Substitutions in a minibinder against a Knr4/Smi1-like domain-containing protein

The starting design is an 83-residue helical minibinder that lays its first and fourth helices against a Knr4/Smi1-like domain-containing protein from Gammaproteobacteria.

Target sequence: MNIAELNINVGGRPSVGFSGDESSVHALEARLGRRLPASYLQFIRSANGGHPEAGSFFLDASSDASVGVDWFYSLGGAAADSLEKALDDWAQVLGPFMLPLGRDGGGSQFYISLDSPSGSVWYYSHEGSERIQLADSFDEFLQQLQVHPDFI

Starting binder: GELTREQRVMRRAADDYYKYLEYQYERGKVPEETYKDILEVIKDIYSRGDAKEILEKLKELAGDNEDLQQAYEHFARYYRRVQ

Predicted starting complex, target first:
């Protein structure tokens, strides 16, 4: 789905795009040791964090197994919504060059591997300490997000 | 018998809440008494208890705890979607 179709919201109101300057982006890149993907930057300038109504990612085309984004982290966001706080909390677990992207309702993490050429998107299950690659790039990840059938 | 759509969704919401609660409890963010009280409430979902009553109990138990408020809001979103 495209970004508008994801219906990313904060308390039901459309999420506001990141309006900060490049110094905020450069500070994050310095912490990560890698440049952010252009697709991710475009994403946060359109919607800087929030709950996507279409946040389900199916792990297998032939199965009902899915993971769901409950919340995308916000660059410069407050408290638990903050990308910076998520990086503080999860960097040691996720490893170097991993950009926290969001979490599911159970607190498992979605993240982007900046160590991969295309910026692959991954899921970390904190319950089982498992890492699963979801997509080869952030654009591919967003394109595969959908509304779970139980909510239609 | 077979679960309804509402029952399937609410069980998924309970699974998520439990995982989030466990994570925060292990980090010392949830007092032991509150943890045990929430586990009893979540159990009612699996035994097909009243989801509205469960939602109200989870809100009360979250109180001012920001981490539990996040779990509550996720659970509440699932509940609203199946009304």
């Amino acid at each position: 789905m495209n970004i508008a179709e994801l219906n990313i919201n904060v308390g039901g109101r459309p999420s506001v795009g990141f309006s900060g300057d490049e110094s905020s982006v450069h500070a994050l890149e310095a912490r990560l040791g890698r440049r952010l993907p252009a697709s991710y930057l475009q994403f946060i300038r359109s919607a800087n964090g929030g709950h996507p109504e279409a946040g389900s990612f199916f792990l297998d085309a032939s199965s009902d197994a899915s993971v769901g984004v409950d919340w995308f982290y916000s660059l410069g966001g407050a408290a638990a919504d903050s990308l910076e706080k998520a990086l503080d909390d999860w960097a040691q677990v996720l490893g170097p060059f991993m950009l926290p992207l969001g979490r599911d309702g159970g607190g498992s993490q979605f993240y982007i591997s900046l160590d991969s050429p295309s910026g692959s998107v991954w899921y970390y299950s904190h319950e089982g300490s498992e890492r699963i690659q979801l997509a080869d790039s952030f654009d591919e990840f967003l394109q595969q997000l959908q509304v779970h059938p139980d909510f239609i | 018998g077979e679960l309804t759509r509402e029952q399937r969704v609410m069980r998924r919401a309970a699974d998520d809440y439990y995982k989030y609660l466990e994570y925060q409890y292990e980090r010392g963010k949830v007092p032991e008494e509150t943890y045990k009280d929430i586990l009893e409430v979540i159990k009612d979902i699996y035994s097909r208890g009243d989801a509205k009553e469960i939602l109200e109990k989870l809100k009360e138990l979250a109180g001012d705890n920001e981490d539990l408020q996040q779990a509550y809001e996720h659970f509440a979103r699932y509940y609203r979607r199946v009304q």

On binder helix 1, Arg5, Arg8 and Arg12 gather around target Asp150, while Val9 rests against Asp150 and Phe151. Further along, Asp16, Lys19 and Tyr20 cover the target's Gly105 to Gly107 stretch, Lys19 pairs with target Glu127, and Tyr23 meets target Trp90 and His126. Helix 4 presents His74, Arg77, Tyr78 and Arg81 to a patch that includes target His51, Glu53, Asp70 and Phe151.

All structures and binding outcomes here are computational estimates, and none has been measured. Each step makes one substitution in the incumbent, the best binder so far, and is judged against it.

Step 1. Glycine in place of Arg48 is expected to help. Neither residue at this binder loop position holds a contact with the target, though a salt bridge appears elsewhere, between binder Arg27 and target Asp89. Glycine may let the loop turn more comfortably, an indirect effect at best. Gly48 is carried forward.

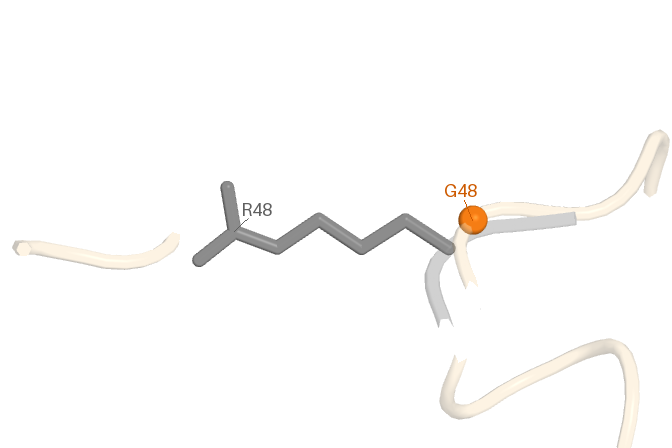
Glycine in place of Arg48, with no target residue near enough to draw; close-ups show the old side chain in gray, the new one in orange and target residues in blue. Dashes in these pictures mark polar contacts in a single prediction; the text counts only contacts that most of the models share.

Step 2. With tyrosine in place of Asp67, binding is expected to improve. This helix 4 position stays off the target, but binder Tyr78 now packs on target His51 and hydrogen-bonds to Asp70. Among other shifts, binder Arg27 gives up its new salt bridge and Lys19 leaves target Gly106. A better seating of helix 4 may account for the gain, and Tyr67 joins the incumbent.

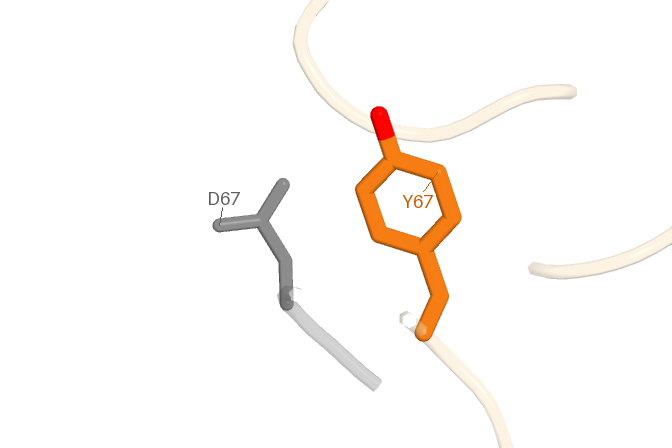
Tyrosine in place of Asp67, with the old binder laid onto the new pose and no target residue in range.

Step 3. Leucine in place of Lys19 is expected to hurt badly. Both side chains lie against target Glu127, so packing does not explain the drop. The likely difference is charge: lysine can form a salt bridge there, as it does in the starting design, whereas leucine puts hydrocarbon beside a carboxylate. Lys19 stays.

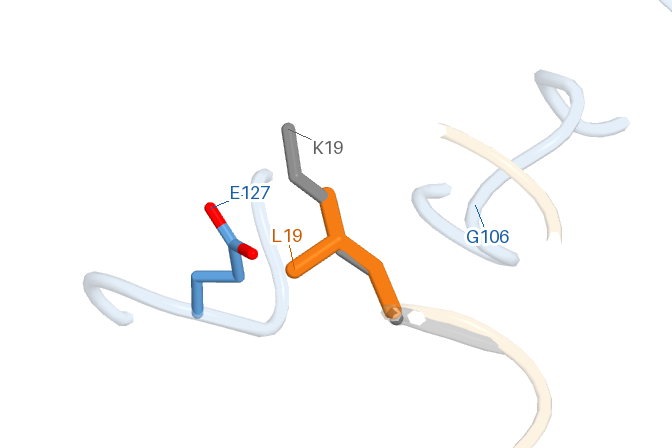
Leucine in place of Lys19, beside target Gly106 and Glu127.

Step 4. Lysine in place of Arg77 leaves predicted binding about level. It keeps the salt bridge to target Asp70 and the packing on His51, losing both the contact with Trp71 and the close approach to positively charged Arg103. Binder Tyr20 also comes to rest on Arg103. Either cation seems adequate, and the incumbent keeps arginine.

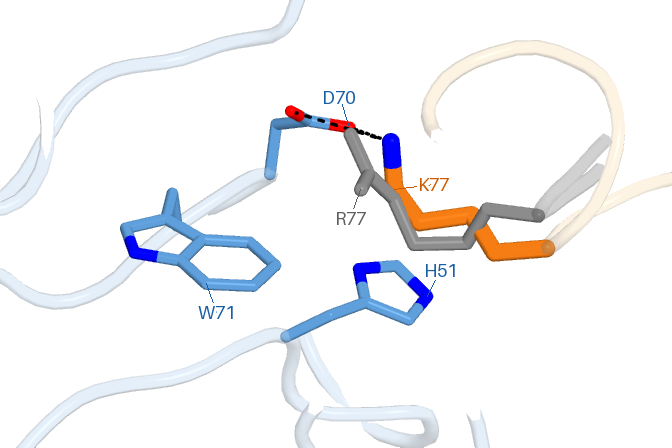
Lysine in place of Arg77, with target His51, Asp70 and Trp71.

Step 5. Little change is expected from asparagine in place of Tyr17. Each only grazes target Gly105, against which binder His74 now packs. The aromatic ring appears dispensable, but with nothing gained, Tyr17 remains.

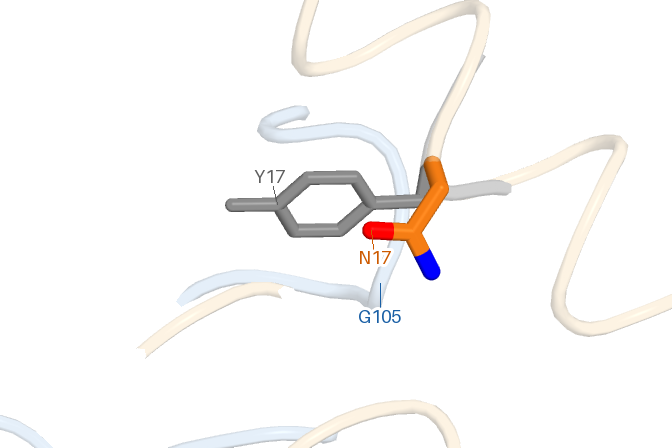
Asparagine in place of Tyr17, near target Gly105.

Step 6. Putting glutamate in place of Asp16 is expected to hurt. Both acids pack on target Gly105, so the contacts offer no clear cause. Glycine leaves the target's backbone exposed, and the extra methylene may make a carboxylate harder to fit against it. Asp16 is retained.

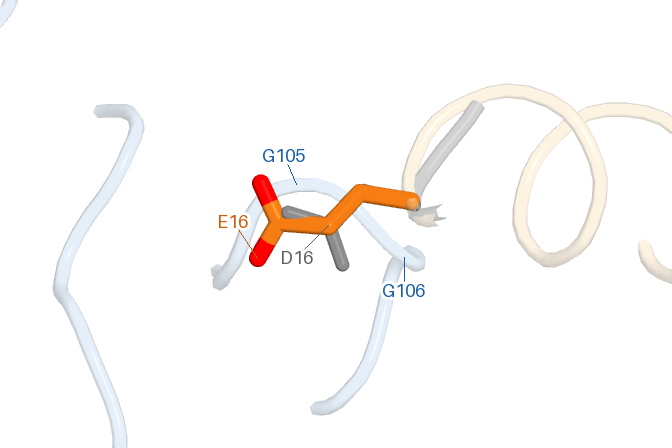
Glutamate in place of Asp16, next to target Gly105 and Gly106.

Step 7. Threonine in place of Val9 is expected to hurt severely. Valine packs on target Asp150 and Phe151, while threonine, similar in shape but bearing a hydroxyl, holds neither. Binder Arg5 also loses its hydrogen bond to the Asp150 backbone, and Arg8 its salt bridge. New polar contacts with target Asp81 and Asp89 do not compensate. A small nonpolar contact seems to anchor this end of helix 1, and valine stays.

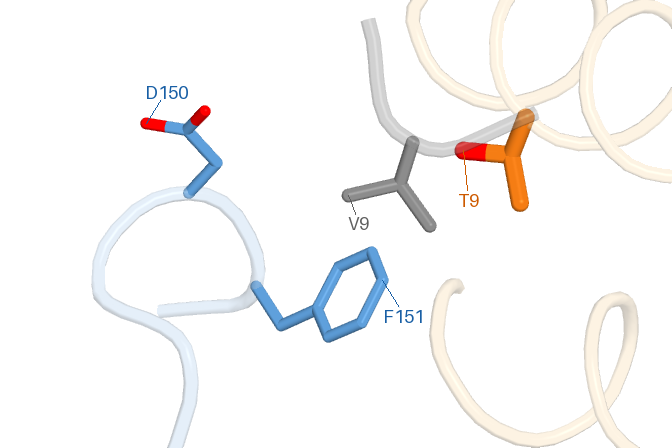
Threonine in place of Val9, with target Asp150 and Phe151.

Step 8. Asparagine in place of Tyr20 is expected to help. Tyrosine packs on target Gly106 and Gly107; asparagine touches only Gly106 but recovers a backbone-to-backbone hydrogen bond to it, one present in the starting design. Since that bond uses no side-chain atoms, the smaller residue may simply let the main chains approach more closely. Asn20 enters the incumbent.

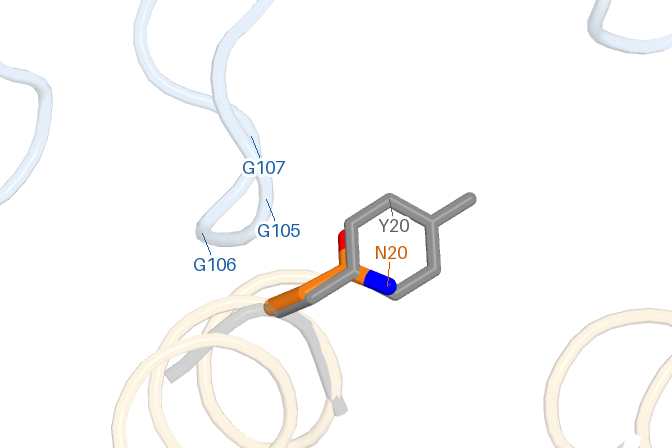
Asparagine in place of Tyr20, alongside target Gly105, Gly106 and Gly107.

Step 9. A large loss is predicted for glutamate in place of Tyr78. Tyrosine packs on target His51, Asp70 and Phe151 and hydrogen-bonds to Asp70. Glutamate keeps none of this and brings a negative charge close to Asp70, so lost packing and repulsion probably combine. Binder Asn20 also loses its backbone bond, and Arg77 slips off target Trp71. The substitution is dropped.

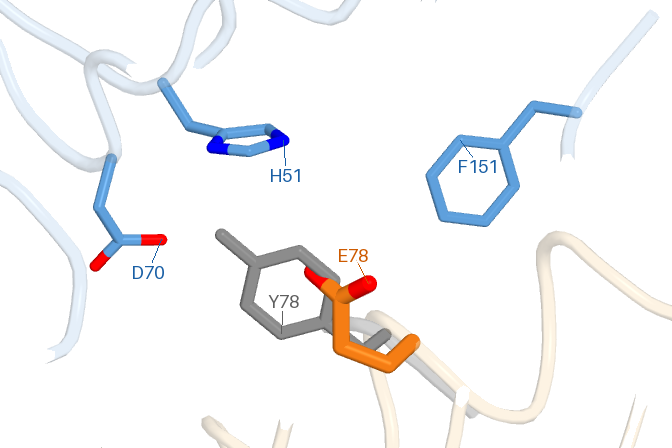
Glutamate in place of Tyr78, among target His51, Asp70 and Phe151.

Step 10. Alanine in place of Lys43 is expected neither to help nor to hurt. The position lies on binder helix 2, where neither side chain engages the target. Lys43 is kept.

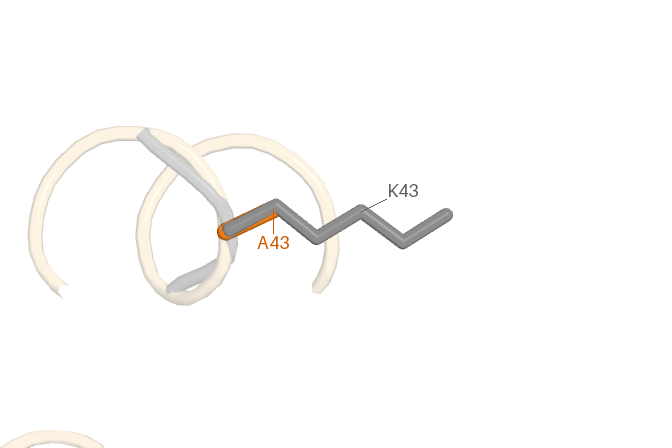
Alanine in place of Lys43, with no target residue close enough to show.

Step 11. With phenylalanine in place of Tyr46, the prediction hardly moves. This helix 2 site is also clear of the target, and removing the hydroxyl seems to matter little. The incumbent is unchanged.

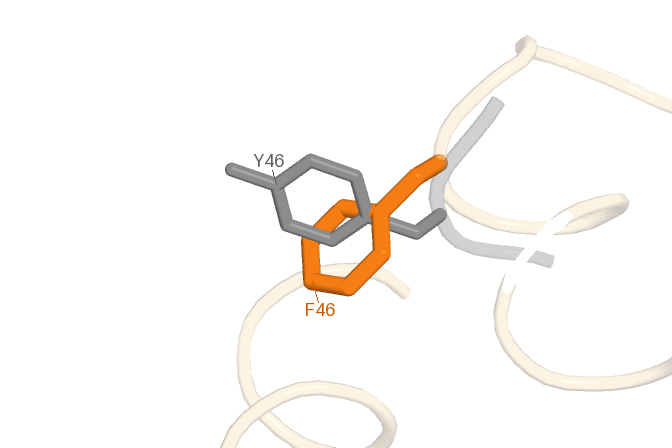
Phenylalanine in place of Tyr46, with no target residue in range.

Step 12. Lysine in place of Tyr18 is expected to make no real difference. Although it belongs to helix 1, neither residue makes a lasting contact with the target, which probably explains why so different a side chain is tolerated. Tyr18 stays.

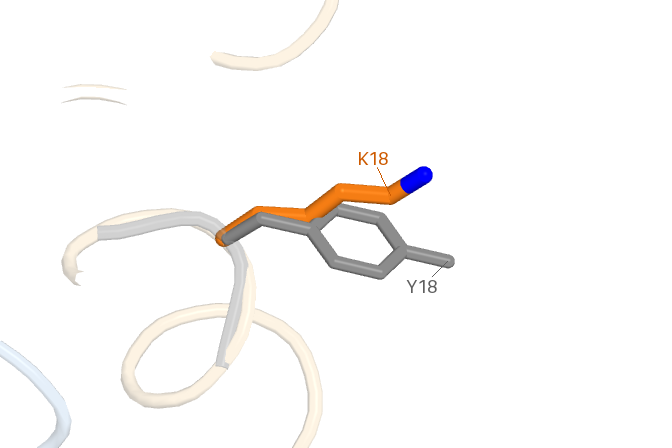
Lysine in place of Tyr18, with no target residue near enough to draw.

Step 13. Methionine in place of Tyr17 is expected to hurt. The faint touch on target Gly105 disappears, and binder Tyr78 loses its hold on target His51 and Asp70, though binder Asp16, Gln70 and His74 pick up contacts. As asparagine was tolerated here in an earlier incumbent, the cost more likely comes from unsettling Tyr78 than from removing the ring at position 17. Methionine is not kept.

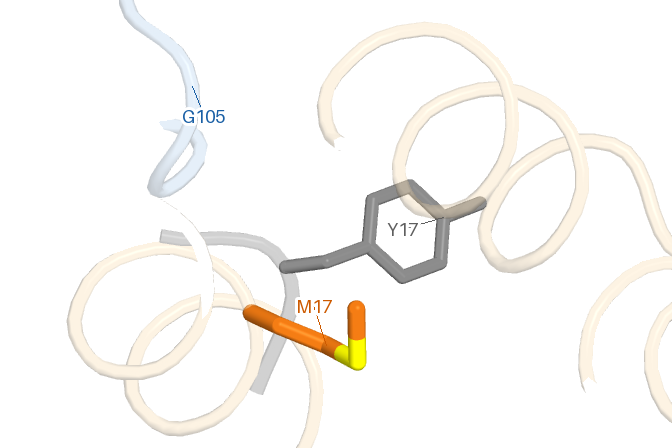
Methionine in place of Tyr17, near target Gly105.

Step 14. Serine in place of Tyr78 is expected to hurt greatly. It only brushes target Phe151 and no longer reaches His51 or Asp70. Serine is uncharged, so lost packing and hydrogen bonding appear sufficient for a large penalty, even without the repulsion seen with glutamate. Tyrosine remains.

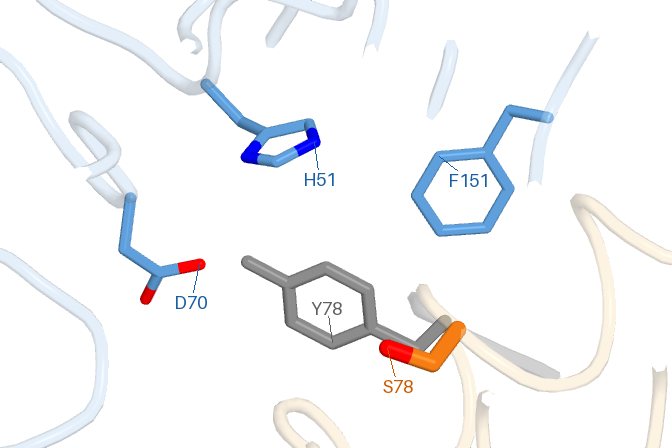
Serine in place of Tyr78, with target His51, Asp70 and Phe151.

Step 15. For phenylalanine in place of Val82, the expected harm is large. Valine, near the end of helix 4, packs on target Phe151. The variant yields no reliable bound arrangement, so its contacts cannot be read, and crowding by the larger ring is only a guess. Val82 is retained.

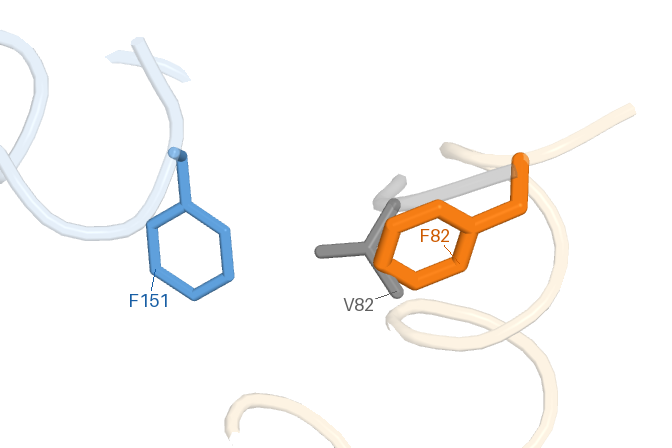
Phenylalanine in place of Val82, beside target Phe151.

Step 16. Glutamine in place of Tyr78 is expected to hurt. It reaches target His51, Asp70 and Phe151, but only lightly and without the hydrogen bond to Asp70, and binder Arg81 loses its hydrogen bond to His51. The penalty is milder than for serine or glutamate, plausibly because glutamine has length without negative charge. Tyr78 stays.

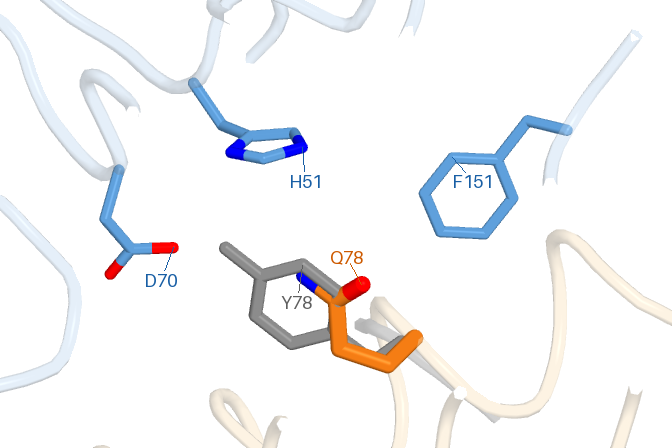
Glutamine in place of Tyr78, among target His51, Asp70 and Phe151.

The best design overall is the incumbent from step 8, carrying Asn20, Gly48 and Tyr67. Its interface is confidently modelled, and its predicted binding is far better than that of the start.

Final binder: GELTREQRVMRRAADDYYKNLEYQYERGKVPEETYKDILEVIKDIYSGGDAKEILEKLKELAGDNEYLQQAYEHFARYYRRVQ

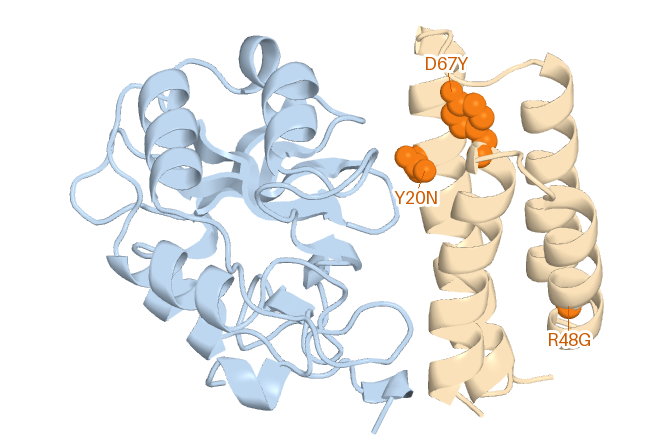
The final complex, with the target in pale blue, the binder in pale orange and side chains that differ from the start as orange spheres.

The predictions favor a binder that surrounds target Phe151 with compact nonpolar valines at positions 9 and 82 and a tyrosine at 78, whose ring and hydroxyl also engage target His51 and Asp70. They favor positive charge opposite the target's acids: Lys19 at Glu127, and arginine or lysine at 77 facing Asp70. Binder Arg5, Arg8 and Arg12 at target Asp150, Arg81 at His51 and Glu53, and Tyr23 at Trp90 and His126 also carry the modelled interface, though none is tested by substitution.

Against the target's glycine-rich stretch, the predictions prefer short polar side chains, Asp16 and Asn20. Binder positions 18, 43 and 46 tolerate the changes tried, while 48 and 67 appear to matter indirectly. The changes predicted to be best avoided are a hydroxyl at 9, a longer acid at 16, methionine at 17, loss of the charge at 19, a bulky ring at 82, and trading Tyr78 for a smaller polar or acidic residue.